# Editing a nanobody against a phosphoribulokinase/uridine kinase domain-containing protein

The starting design is a nanobody that sits across helices and loops of a phosphoribulokinase/uridine kinase domain-containing protein. Every structure and outcome here is computed, and none comes from a binding measurement.

Target sequence: MSQVHRSVSTWQQPTPPAGSSARTALLAQVADRVLALGGHRLRIAVDGFTASGKTSFGHELAERIAAAGRPVLRASLDDFKKPWKDRHRYDRESGAGYYRNAFDYRAVTELLLEPAGPRGSGECVLCGIDPLTQIDHSAVITAAAPDAVLVVDGVFAFRPEINEHWDLRIWLEVDAELSVRRGAERDQDWAGSAAESIHRDRYLVAERVYLAEVDPRGLAEIVIDNSVFDQPRLLA

Starting nanobody: QVQLVESGGGLVQPGRSLRLSCAASGYKLHKRPTAWYRQAPGKQRELVASISTVGLTDYADSVKGRFTISRDNGKNTVYLQMNSLKPEDTAVYYCNVEESPYWGQGTQVTVSS

This is the structural model for those sequences.
């Protein structure tokens, strides 16, 4: 059985329990489209609003691709943010600042996407700086086999700085209010009543800048309505 | 309601020590990195020290060797032990949790003879 090589990051959510037959069938359909791209190294992006289910979908997709016999590398863009200790050097608190300044796209390119690509070394870093422990894992290398598939979830994945590297772009569509509600519920245990304002006033504002500048839904080859976990719908 | 309450500041002579406390309610400080910041009059807020979920610490160059950040998870409190205080350490000190937009009122530290 091929394996999913996971990031050493501690923040990542576990793989969700098996979903409905409808969700299982959609995941199989998406996995088939990935595999049809060829037997060479592939790089797959799963993008969408915060709390759109990107991490869960990415894990589920990775498991299905591995079950089909392809080695999989699994990473998240959230593990490639700039060090939290340095955030005083730039605006990361506003929505626009979060969008423009929070992520280290040079690290994403040099440590993850180029190595996992067709001319890459295969020596991939799956986690830069763990956002919770703040441990720098950039020296931890995972080898990408010649037929490996890299599955990356993250916000802003189709930004021009990295967009050219993807072989397939998946957009998980949920509306803004559902994104805020889900994100606030998820973050209650550490942010309490602040969770909603963080999601509404920082993350959603950042997403609006992204939508206006990039049009990520328009760039995606696959668009999935993920508003109801057990009833996802392929829209394109 | 979410609150961060800083305390422990005061007026001290150069070379002395203070211990600041940051008590949280409605937050669980051990679930996210926490940091101390300071802001002197007319200057931008700057990072002083940080502590991660596993206790990994980091410090601004100007305070290394003099300040120590620590956390007591049972009390949901983060501390800043400040030794060998200098006039340049004079500022309002704030604690903050990673990604939180909320700041407490801060606690004033004044180092002067």
């Amino acid at each position: 059985m091929s394996q999913v090589h996971r990031s050493v990051s501690t923040w990542q959510q576990p793989t969700p329990p098996a979903g409905s037959s409808a969700r299982t069938a959609l995941l199989a359909q998406v996995a088939d489209r990935v595999l049809a791209l060829g037997g060479h190294r592939l790089r797959i992006a799963v993008d969408g609003f915060t709390a759109s289910g990107k991490t869960s979908f990415g894990h589920e997709l990775a498991e299905r691709i591995a079950a089909a016999g392809r080695p999989v590398l699994r990473a998240s863009l959230d593990d490639f943010k700039k060090p939290w200790k340095d955030r005083h050097r730039y605006d990361r608190e506003s929505g626009a600042g979060y969008y423009r300044n929070a992520f280290d796209y040079r690290a994403v390119t040099e440590l993850l996407l180029e190595p996992a690509g067709p001319r890459g070394s295969g020596e991939c870093v799956l986690c830069g700086i763990d956002p919770l422990t703040q441990i720098d894992h950039s020296a931890v290398i995972t080898a990408a086999a010649p037929d490996a598939v890299l599955v990356v979830d993250g916000v802003f994945a189709f930004r021009p700085e990295i967009n050219e590297h993807w072989d397939l772009r998946i957009w998980l569509e949920v509306d803004a209010e559902l994104s805020v509600r889900r994100g606030a519920e998820r973050d209650q245990d550490w942010a309490g009543s602040a969770a909603e304002s963080i999601h509404r006033d920082r993350y959603l504002v950042a997403e609006r800048v992204y939508l206006a500048e990039v049009d990520p839904r328009g760039l995606a080859e696959i668009v999935i309505d993920n508003s109801v976990f057990d009833q996802p719908r392929l829209l394109a | 309601q979410v609150q961060l309450v800083e305390s422990g500041g005061g007026l001290v002579q150069p070379g002395r020590s203070l211990r600041l406390s940051c008590a949280a309610s409605g937050y669980k400080l051990h679930k996210r990195p926490t940091a101390w910041y300071r802001q002197a009059p007319g200057k931008q807020r700057e990072l002083v020290a940080s502590i991660s979920t596993v206790g990994l610490t980091d410090y601004a160059d100007s305070v290394k060797g003099r300040f120590t950040i620590s956390r007591d998870n049972g009390k949901n409190t983060v501390y800043l032990q400040m030794n060998s205080l200098k006039p340049e350490d004079t500022a309002v000190y704030y604690c903050n949790v990673e990604e939180s937009p909320y700041w407490g009122q801060g606690t004033q530290v004044t180092v002067s003879s």

Numbering runs sequentially along each chain, without an antibody scheme. The binder's first binding loop, CDR1, spans target Trp84, Leu132 and the stretch from Asp189 to Ala191. CDR2 follows the target loop from Leu132 to Ile135, while CDR3 reaches target Trp84, Arg92 and the helical surface from Ala194 to Arg202. The framework adds contacts with target Lys85, Arg87 and His88. Edited residues always belong to the binder.

## Trial 1: Ser100 to Phe

Ser100 in CDR3 only grazes target Ile198 and Arg202. With Phe in its place, the design ranks better and becomes the running best.

Phe100 rests against target Ala194 and Ile198, and its backbone hydrogen-bonds to target Arg87. The ring probably covers a nonpolar patch that serine is too small and polar to use.

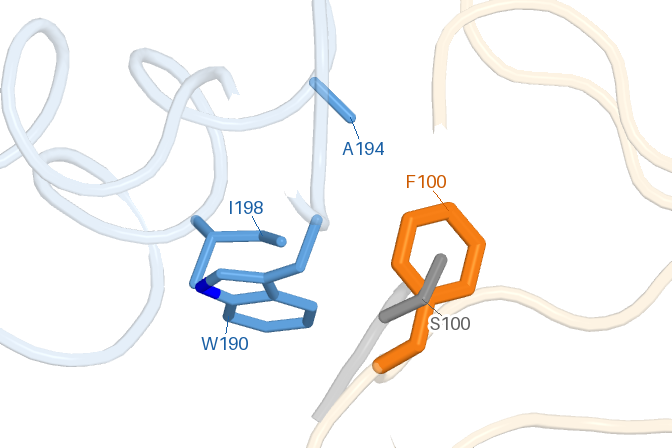
Ser100 to Phe, with the old side chain gray, the new one orange, and target Trp190, Ala194 and Ile198 blue. The close-ups each come from a single predicted structure, whose polar contacts are dashed; the discussion ignores those that don't recur across predictions.

## Trial 2: Lys31 to Ala, Arg32 to Gln, Phe100 to Leu

In CDR1, Lys31 forms a salt bridge with target Asp189, and Arg32 lies against target Leu132 and Trp190. Phe100 covers target Ala194 and Ile198. The predicted effect is strongly negative, so the running best stands.

Ala31 cannot make the salt bridge, Gln32 keeps only Trp190, and Leu100 scarcely reaches the helix. Each smaller side chain gives up contact, and their shares of the loss cannot be separated.

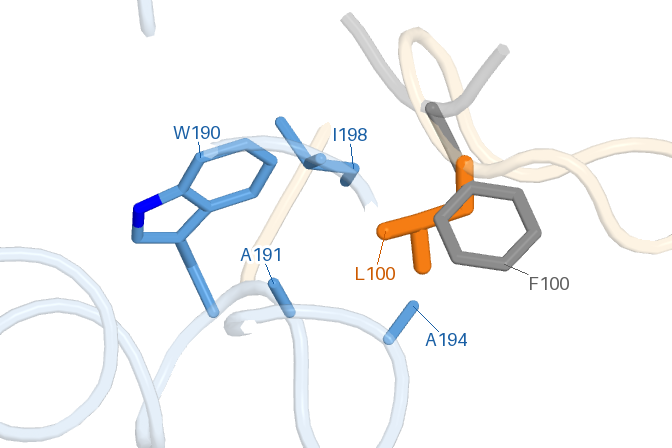
Phe100 to Leu beside target Trp190, Ala191, Ala194 and Ile198.

## Trial 3: Pro33 to Thr, Pro101 to Asn, Tyr102 to Lys

Pro33 in CDR1 touches target Trp84, Leu132 and Gln134. In CDR3, Pro101 meets target Glu93, Ile198 and Arg202, and Tyr102 hydrogen-bonds to target Ser197. The variant ranks worse and is set aside.

Thr33 retains only Trp84, Asn101 only Glu93, and Lys102 has no lasting partner. Binder Thr53 also loses its backbone pairing with target Leu132. These more polar replacements may fit the partly nonpolar surface less well.

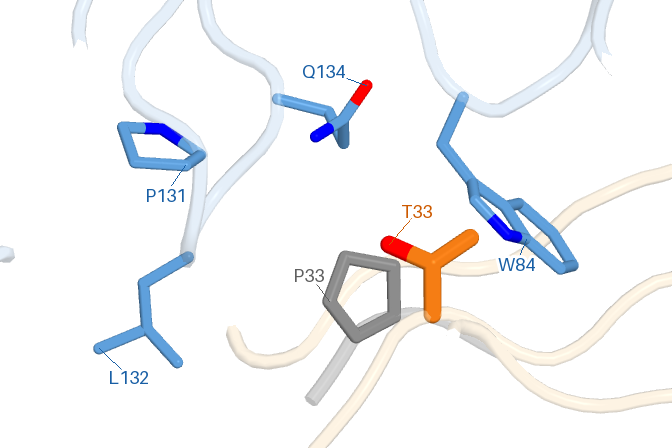
Pro33 to Thr near target Trp84, Leu132 and Gln134.

## Trial 4: Lys28 to Asn, Pro33 to Ile

Lys28 in CDR1 just brushes target Asp189, while Pro33 sits among target Trp84, Leu132 and Gln134. The predicted effect is positive, and both edits carry forward.

Ile33 contacts Trp84 and Gln134, and Asn28 has no stable contact. Binder Tyr37 gains hydrogen bonds to target His88 and Arg92, although binder Glu99 loses salt bridges to target Lys81, Arg92 and Arg202. Isoleucine plausibly suits the tryptophan ring, but neither edit is tested alone.

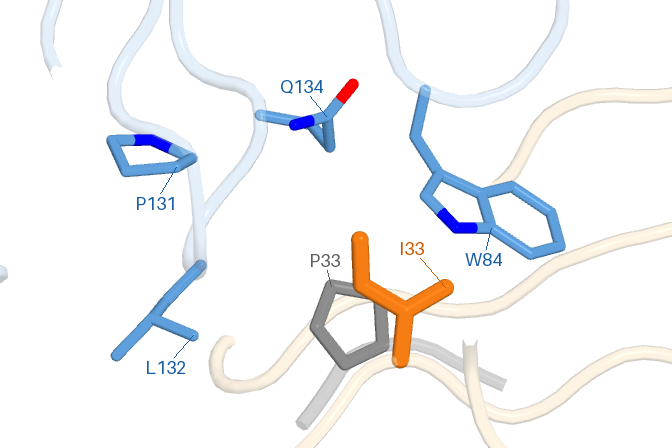
Pro33 to Ile near target Trp84, Leu132 and Gln134.

## Trial 5: Pro101 to Phe

Pro101 now leans on target Ile198. The Phe variant ranks far worse, and proline stays.

Phe101 lies against target Glu93, Asp201 and Arg202, and binder Tyr37 loses its newly gained hydrogen bonds. The ring trades a nonpolar partner for charged ones, and removing proline may also loosen the CDR3 backbone.

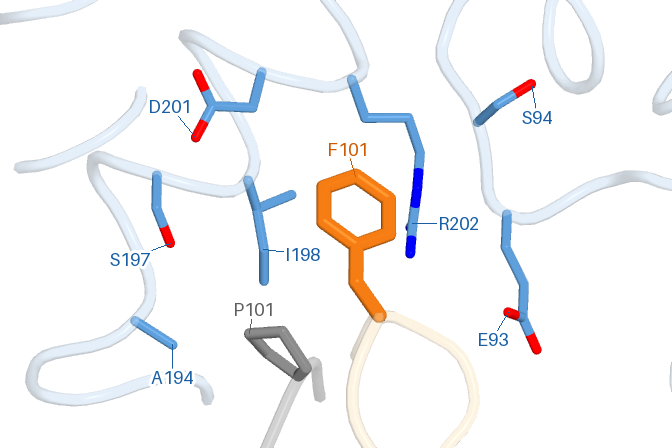
Pro101 to Phe with target Glu93, Ile198, Asp201 and Arg202.

## Trial 6: Thr53 to Phe, Pro101 to Leu

Thr53 in CDR2 hydrogen-bonds to the backbone of target Leu132 through both its backbone and its side chain. Pro101 touches target Ile198. Together the edits have a large negative predicted effect, and neither is kept.

The binder has no reliable placement, so contacts cannot explain the result. Losing both the threonine hydroxyl and proline's rigidity is a possible cause.

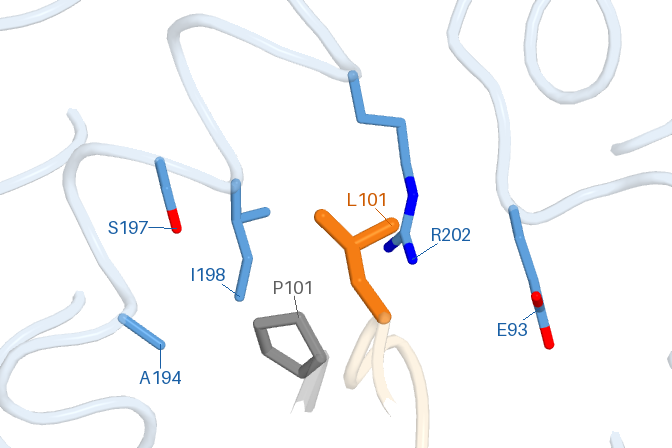
Pro101 to Leu with target Glu93, Ala194, Ile198 and Arg202.

## Trial 7: Tyr27 to Phe, Ser50 to Asp, Val54 to Thr

Tyr27 in CDR1 contacts target Trp190. In CDR2, Ser50 meets target Trp84 and Val54 meets target Thr133. This combination ranks far worse and is dropped.

Phe27 shifts to target Ala191, Asp50 only skims target Lys85, and Thr54 stays on Thr133. Binder Ala35 also loses Trp84. A charge beside that ring may be costly, though the other edits could contribute.

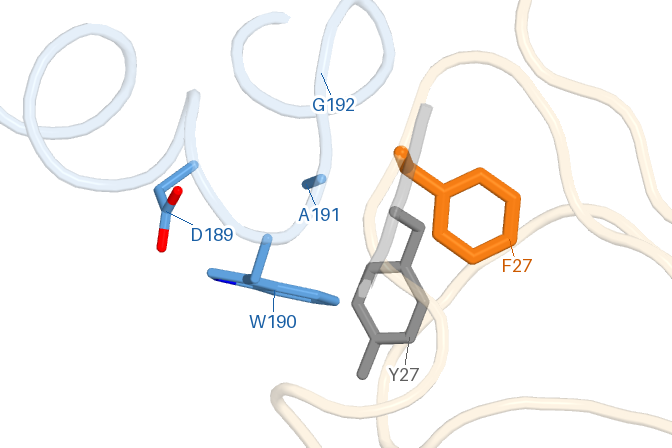
Tyr27 to Phe beside target Asp189, Trp190 and Ala191.

## Trial 8: Thr53 to Val, Val54 to Ile, Phe100 to Leu

Thr53 hydrogen-bonds to target Leu132, and Val54 touches target Thr133. Phe100 covers target Ala194, with its backbone bonded to target Arg92. The predicted effect is negative, leaving the running best unchanged.

Val53 preserves the backbone pairing but lacks the side-chain hydrogen bond, and Leu100 keeps Arg92 but leaves Ala194. Ile54 adds target Ile135, which apparently does not offset these losses.

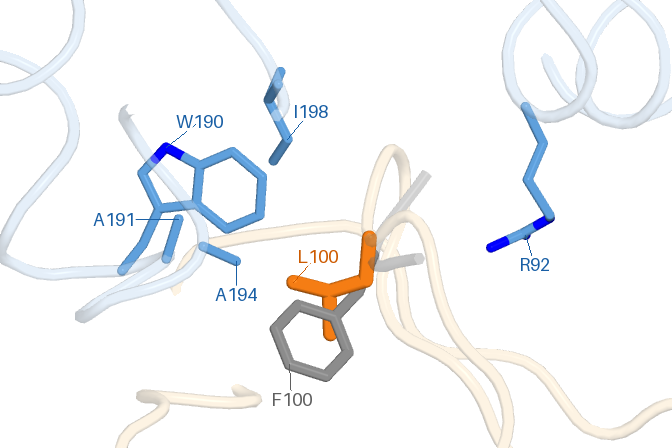
Phe100 to Leu with target Arg92, Ala194 and Ile198.

## Trial 9: Ile33 to Phe, Val97 to Leu, Tyr102 to His

Ile33 sits against target Trp84 and Gln134. In CDR3, Val97 touches target Trp190 and Tyr102 touches target Ala194. The design ranks far worse than the running best, which is retained.

Phe33 adds target Lys85, Leu97 trades Trp190 for a backbone hydrogen bond to target Arg87, and His102 finds no consistent partner. Extra bulk at 33 and 97 may shift how the binder sits on the tryptophans.

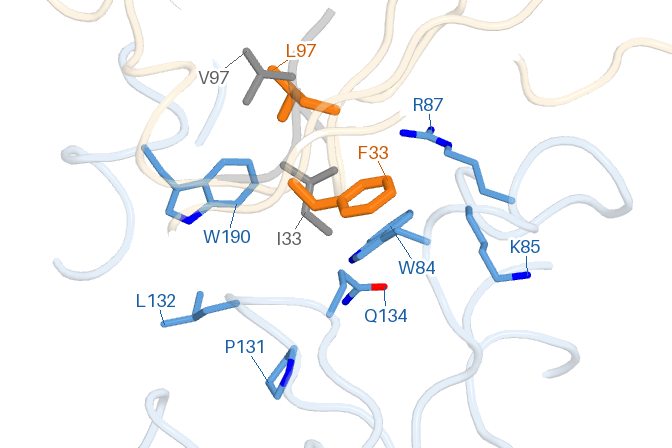
Ile33 to Phe and Val97 to Leu with target Trp84, Arg87, Gln134 and Trp190.

## Trial 10: Tyr27 to Asp, Pro101 to Val

Tyr27 rests on target Trp190, and Pro101 on target Ile198. The predicted effect is strongly negative, and the pair is discarded.

Asp27 makes no lasting contact, Val101 moves to target Arg202, and binder Tyr37 again loses its bonds to target His88 and Arg92. An acid near target Asp189 may be unfavorable, and losing proline may matter as well.

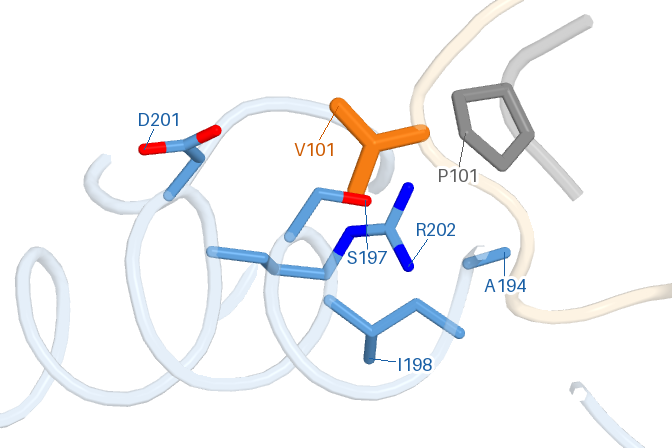
Pro101 to Val near target Ala194, Ile198 and Arg202.

## Trial 11: Tyr27 to Val, Leu56 to Lys, Glu99 to Ile

Tyr27 contacts target Trp190, and Leu56 in CDR2 contacts target Gln134 and Ile135. Glu99 in CDR3 forms a salt bridge with target Arg87 and meets target Arg92 and Arg202, but lies close to the like charge of target Asp91. The variant ranks better, and all three edits enter the running best.

Val27 keeps Trp190. Lys56 keeps leucine's partners and adds a hydrogen bond to the Gln134 backbone. Ile99 nestles among target Trp84, Asp91, Ile198 and Tyr203. Relief of charge repulsion, nonpolar packing and the added bond could all help, with none isolated here.

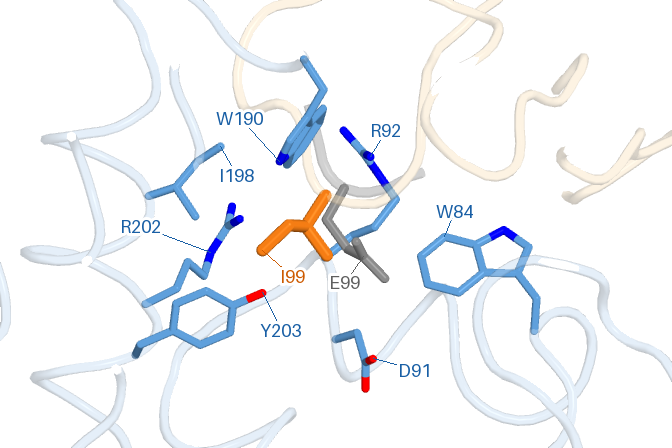
Glu99 to Ile among target Trp84, Asp91, Ile198 and Tyr203.

## Trial 12: Val97 to Ala

Val97 presses against target Trp190. Shortening it has a negative predicted effect, so valine remains.

Ala97 hardly reaches the ring. Binder Val27 also loses Trp190, and binder Arg32 loses a salt bridge to target Asp187. Valine's methyl groups likely fill space at the tryptophan and help seat CDR1.

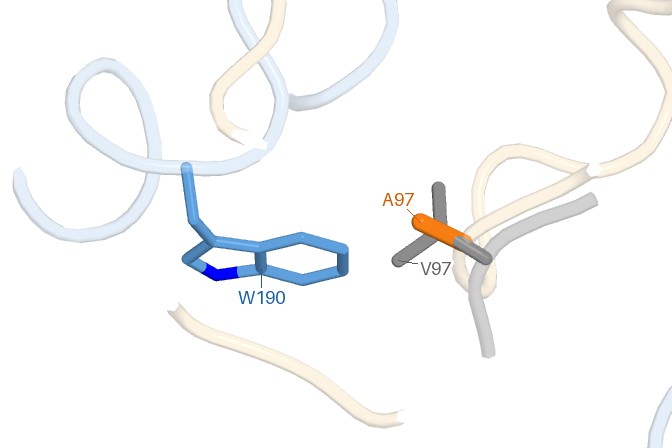
Val97 to Ala beside target Trp190.

## Trial 13: Val27 to Leu

Val27 also touches target Trp190. With Leu, the design ranks about the same, and the running best keeps valine.

Leu27 contacts target Ala191 instead. One nonpolar contact seems to substitute for another, suggesting some latitude at this position.

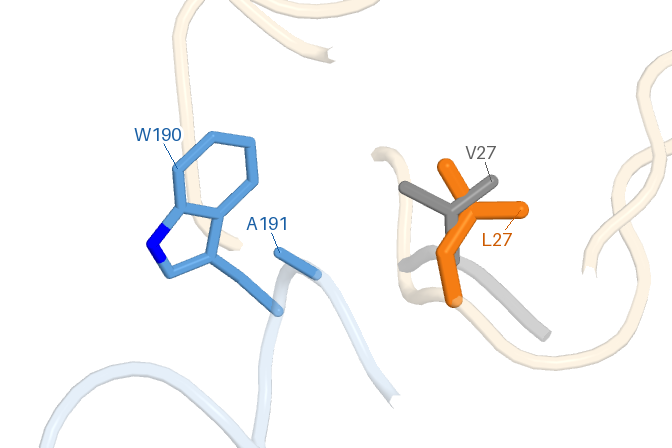
Val27 to Leu beside target Trp190 and Ala191.

## Trial 14: Arg32 to Asp, Ile33 to Glu, Val54 to Phe

Arg32 pairs with target Asp187 and lies along target Trp11, Leu132 and Trp190. Ile33 meets target Trp84 and Gln134, and Val54 meets target Thr133. The result ranks far worse and is not carried forward.

No dependable bound arrangement emerges, so there are no new contacts to read. Plausibly, Asp32 repels Asp187 and Glu33 puts a charge against Trp84. The role of Phe54 is unclear.

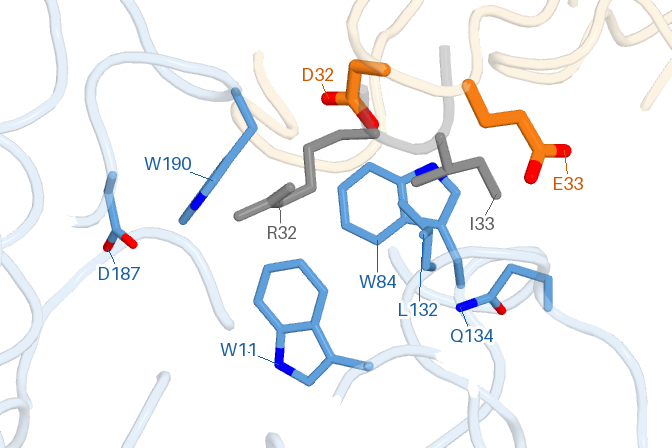
Arg32 to Asp and Ile33 to Glu with target Trp11, Trp84, Asp187 and Trp190.

## Trial 15: Gly26 to Ala, Thr53 to Glu, Asn96 to Tyr

Gly26 in CDR1 lightly touches target Ala191 and Gly192, Thr53 bonds to target Leu132, and Asn96 in CDR3 contacts target Arg92. A strongly negative predicted effect leaves the running best in place.

Ala26 grazes Gly192, Glu53 keeps the backbone pairing without the side-chain bond, and Tyr96 adds target Trp84. Binder Asn28 loses a backbone bond to target Trp190, and binder Arg32 loses target Trp11 and Asp187. The missing hydroxyl and a disturbed CDR1 may both contribute.

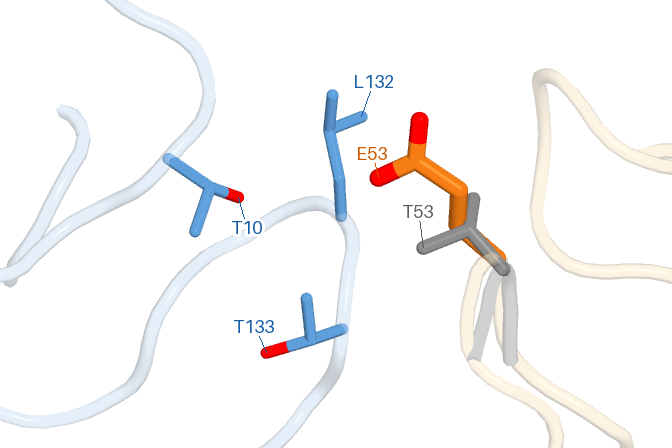
Thr53 to Glu near target Thr10, Leu132 and Thr133.

## Trial 16: Lys31 to Tyr, Pro101 to Ile

Lys31 pairs with target Asp189 and touches target Trp190, while Pro101 sits on target Ala194 and Ile198. This variant ranks far worse, and both edits are dropped.

Its position on the target is too uncertain to interpret. The outcome is consistent with a need for the salt bridge, the proline, or both.

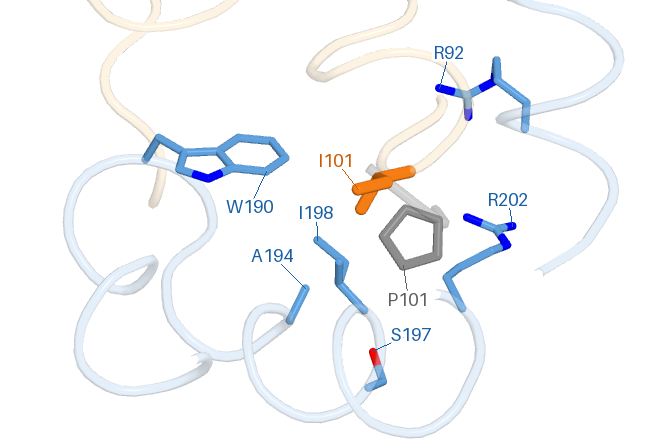
Pro101 to Ile, laid onto the earlier design's pose, with target Ala194, Ile198 and Arg202.

## Trial 17: Phe100 to Glu

Phe100 covers target Ala191 and Ala194, and its backbone hydrogen-bonds to target Arg92. The predicted effect of Glu is negative, so phenylalanine stays.

Glu100 makes only glancing contact with Arg92, and binder Val27 loses target Trp190. A carboxylate probably suits the alanine patch poorly, and no salt bridge forms here to compensate.

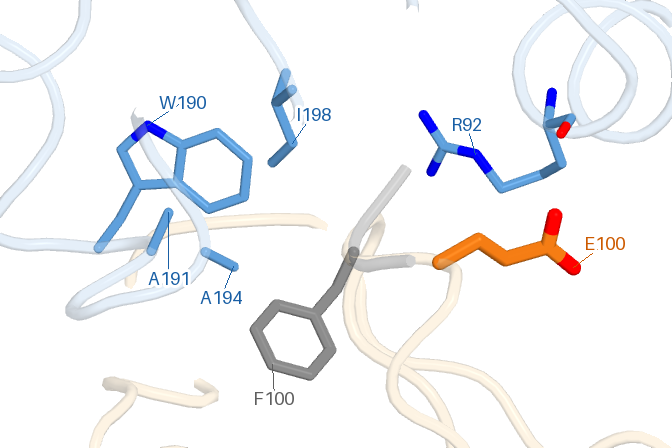
Phe100 to Glu with target Arg92, Trp190, Ala191 and Ala194.

## The final design

The overall best comes from trial 11. It carries Tyr27 to Val, Lys28 to Asn, Pro33 to Ile, Leu56 to Lys, Glu99 to Ile and Ser100 to Phe. It ranks far better than the start, and its interface is predicted with confidence.

Final sequence: QVQLVESGGGLVQPGRSLRLSCAASGVNLHKRITAWYRQAPGKQRELVASISTVGKTDYADSVKGRFTISRDNGKNTVYLQMNSLKPEDTAVYYCNVEIFPYWGQGTQVTVSS

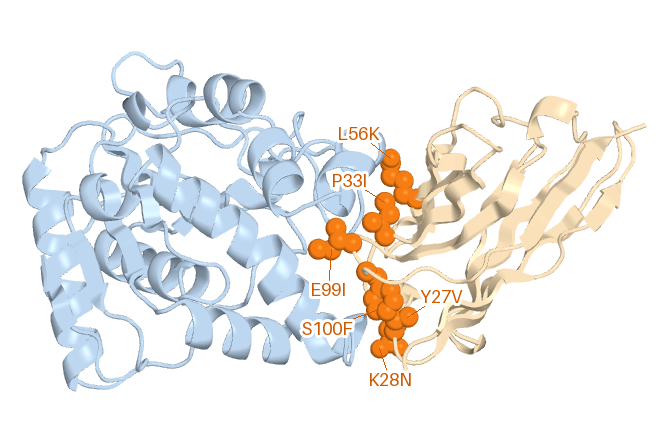
The final complex, with the target pale blue, the binder pale orange, and side chains that differ from the start as orange spheres.

## What this target wants from a binder

The predictions favor a closely fitted, largely nonpolar CDR3. Single edits give the clearest evidence: Val over Ala at 97 against target Trp190, Phe over Ser or Glu at 100 on the alanine patch, and Pro over Phe at 101 beside target Ile198. Isoleucines at 33 and 99, both against target Trp84, are favored as parts of combined edits. Position 27 accepts Val or Leu about equally.

Around this core, the favored design matches polar partners. Binder Lys31 and Arg32 pair with target Asp189 and Asp187, and binder Asp58, never edited, pairs with target Lys85. Binder Asn28 hydrogen-bonds to the target backbone at Asp189 and Trp190, while binder Ser52, Thr53 and Lys56 do so from Leu132 to Gln134.

The predictions argue against shrinking Val97, placing an acid at 100, or replacing Pro101, since every variant without that proline ranks worse. With less certainty, because the edits come in groups, they also disfavor removing the positive charges at 31 and 32, losing the Thr53 hydroxyl, and putting acids or extra bulk beside target Trp84.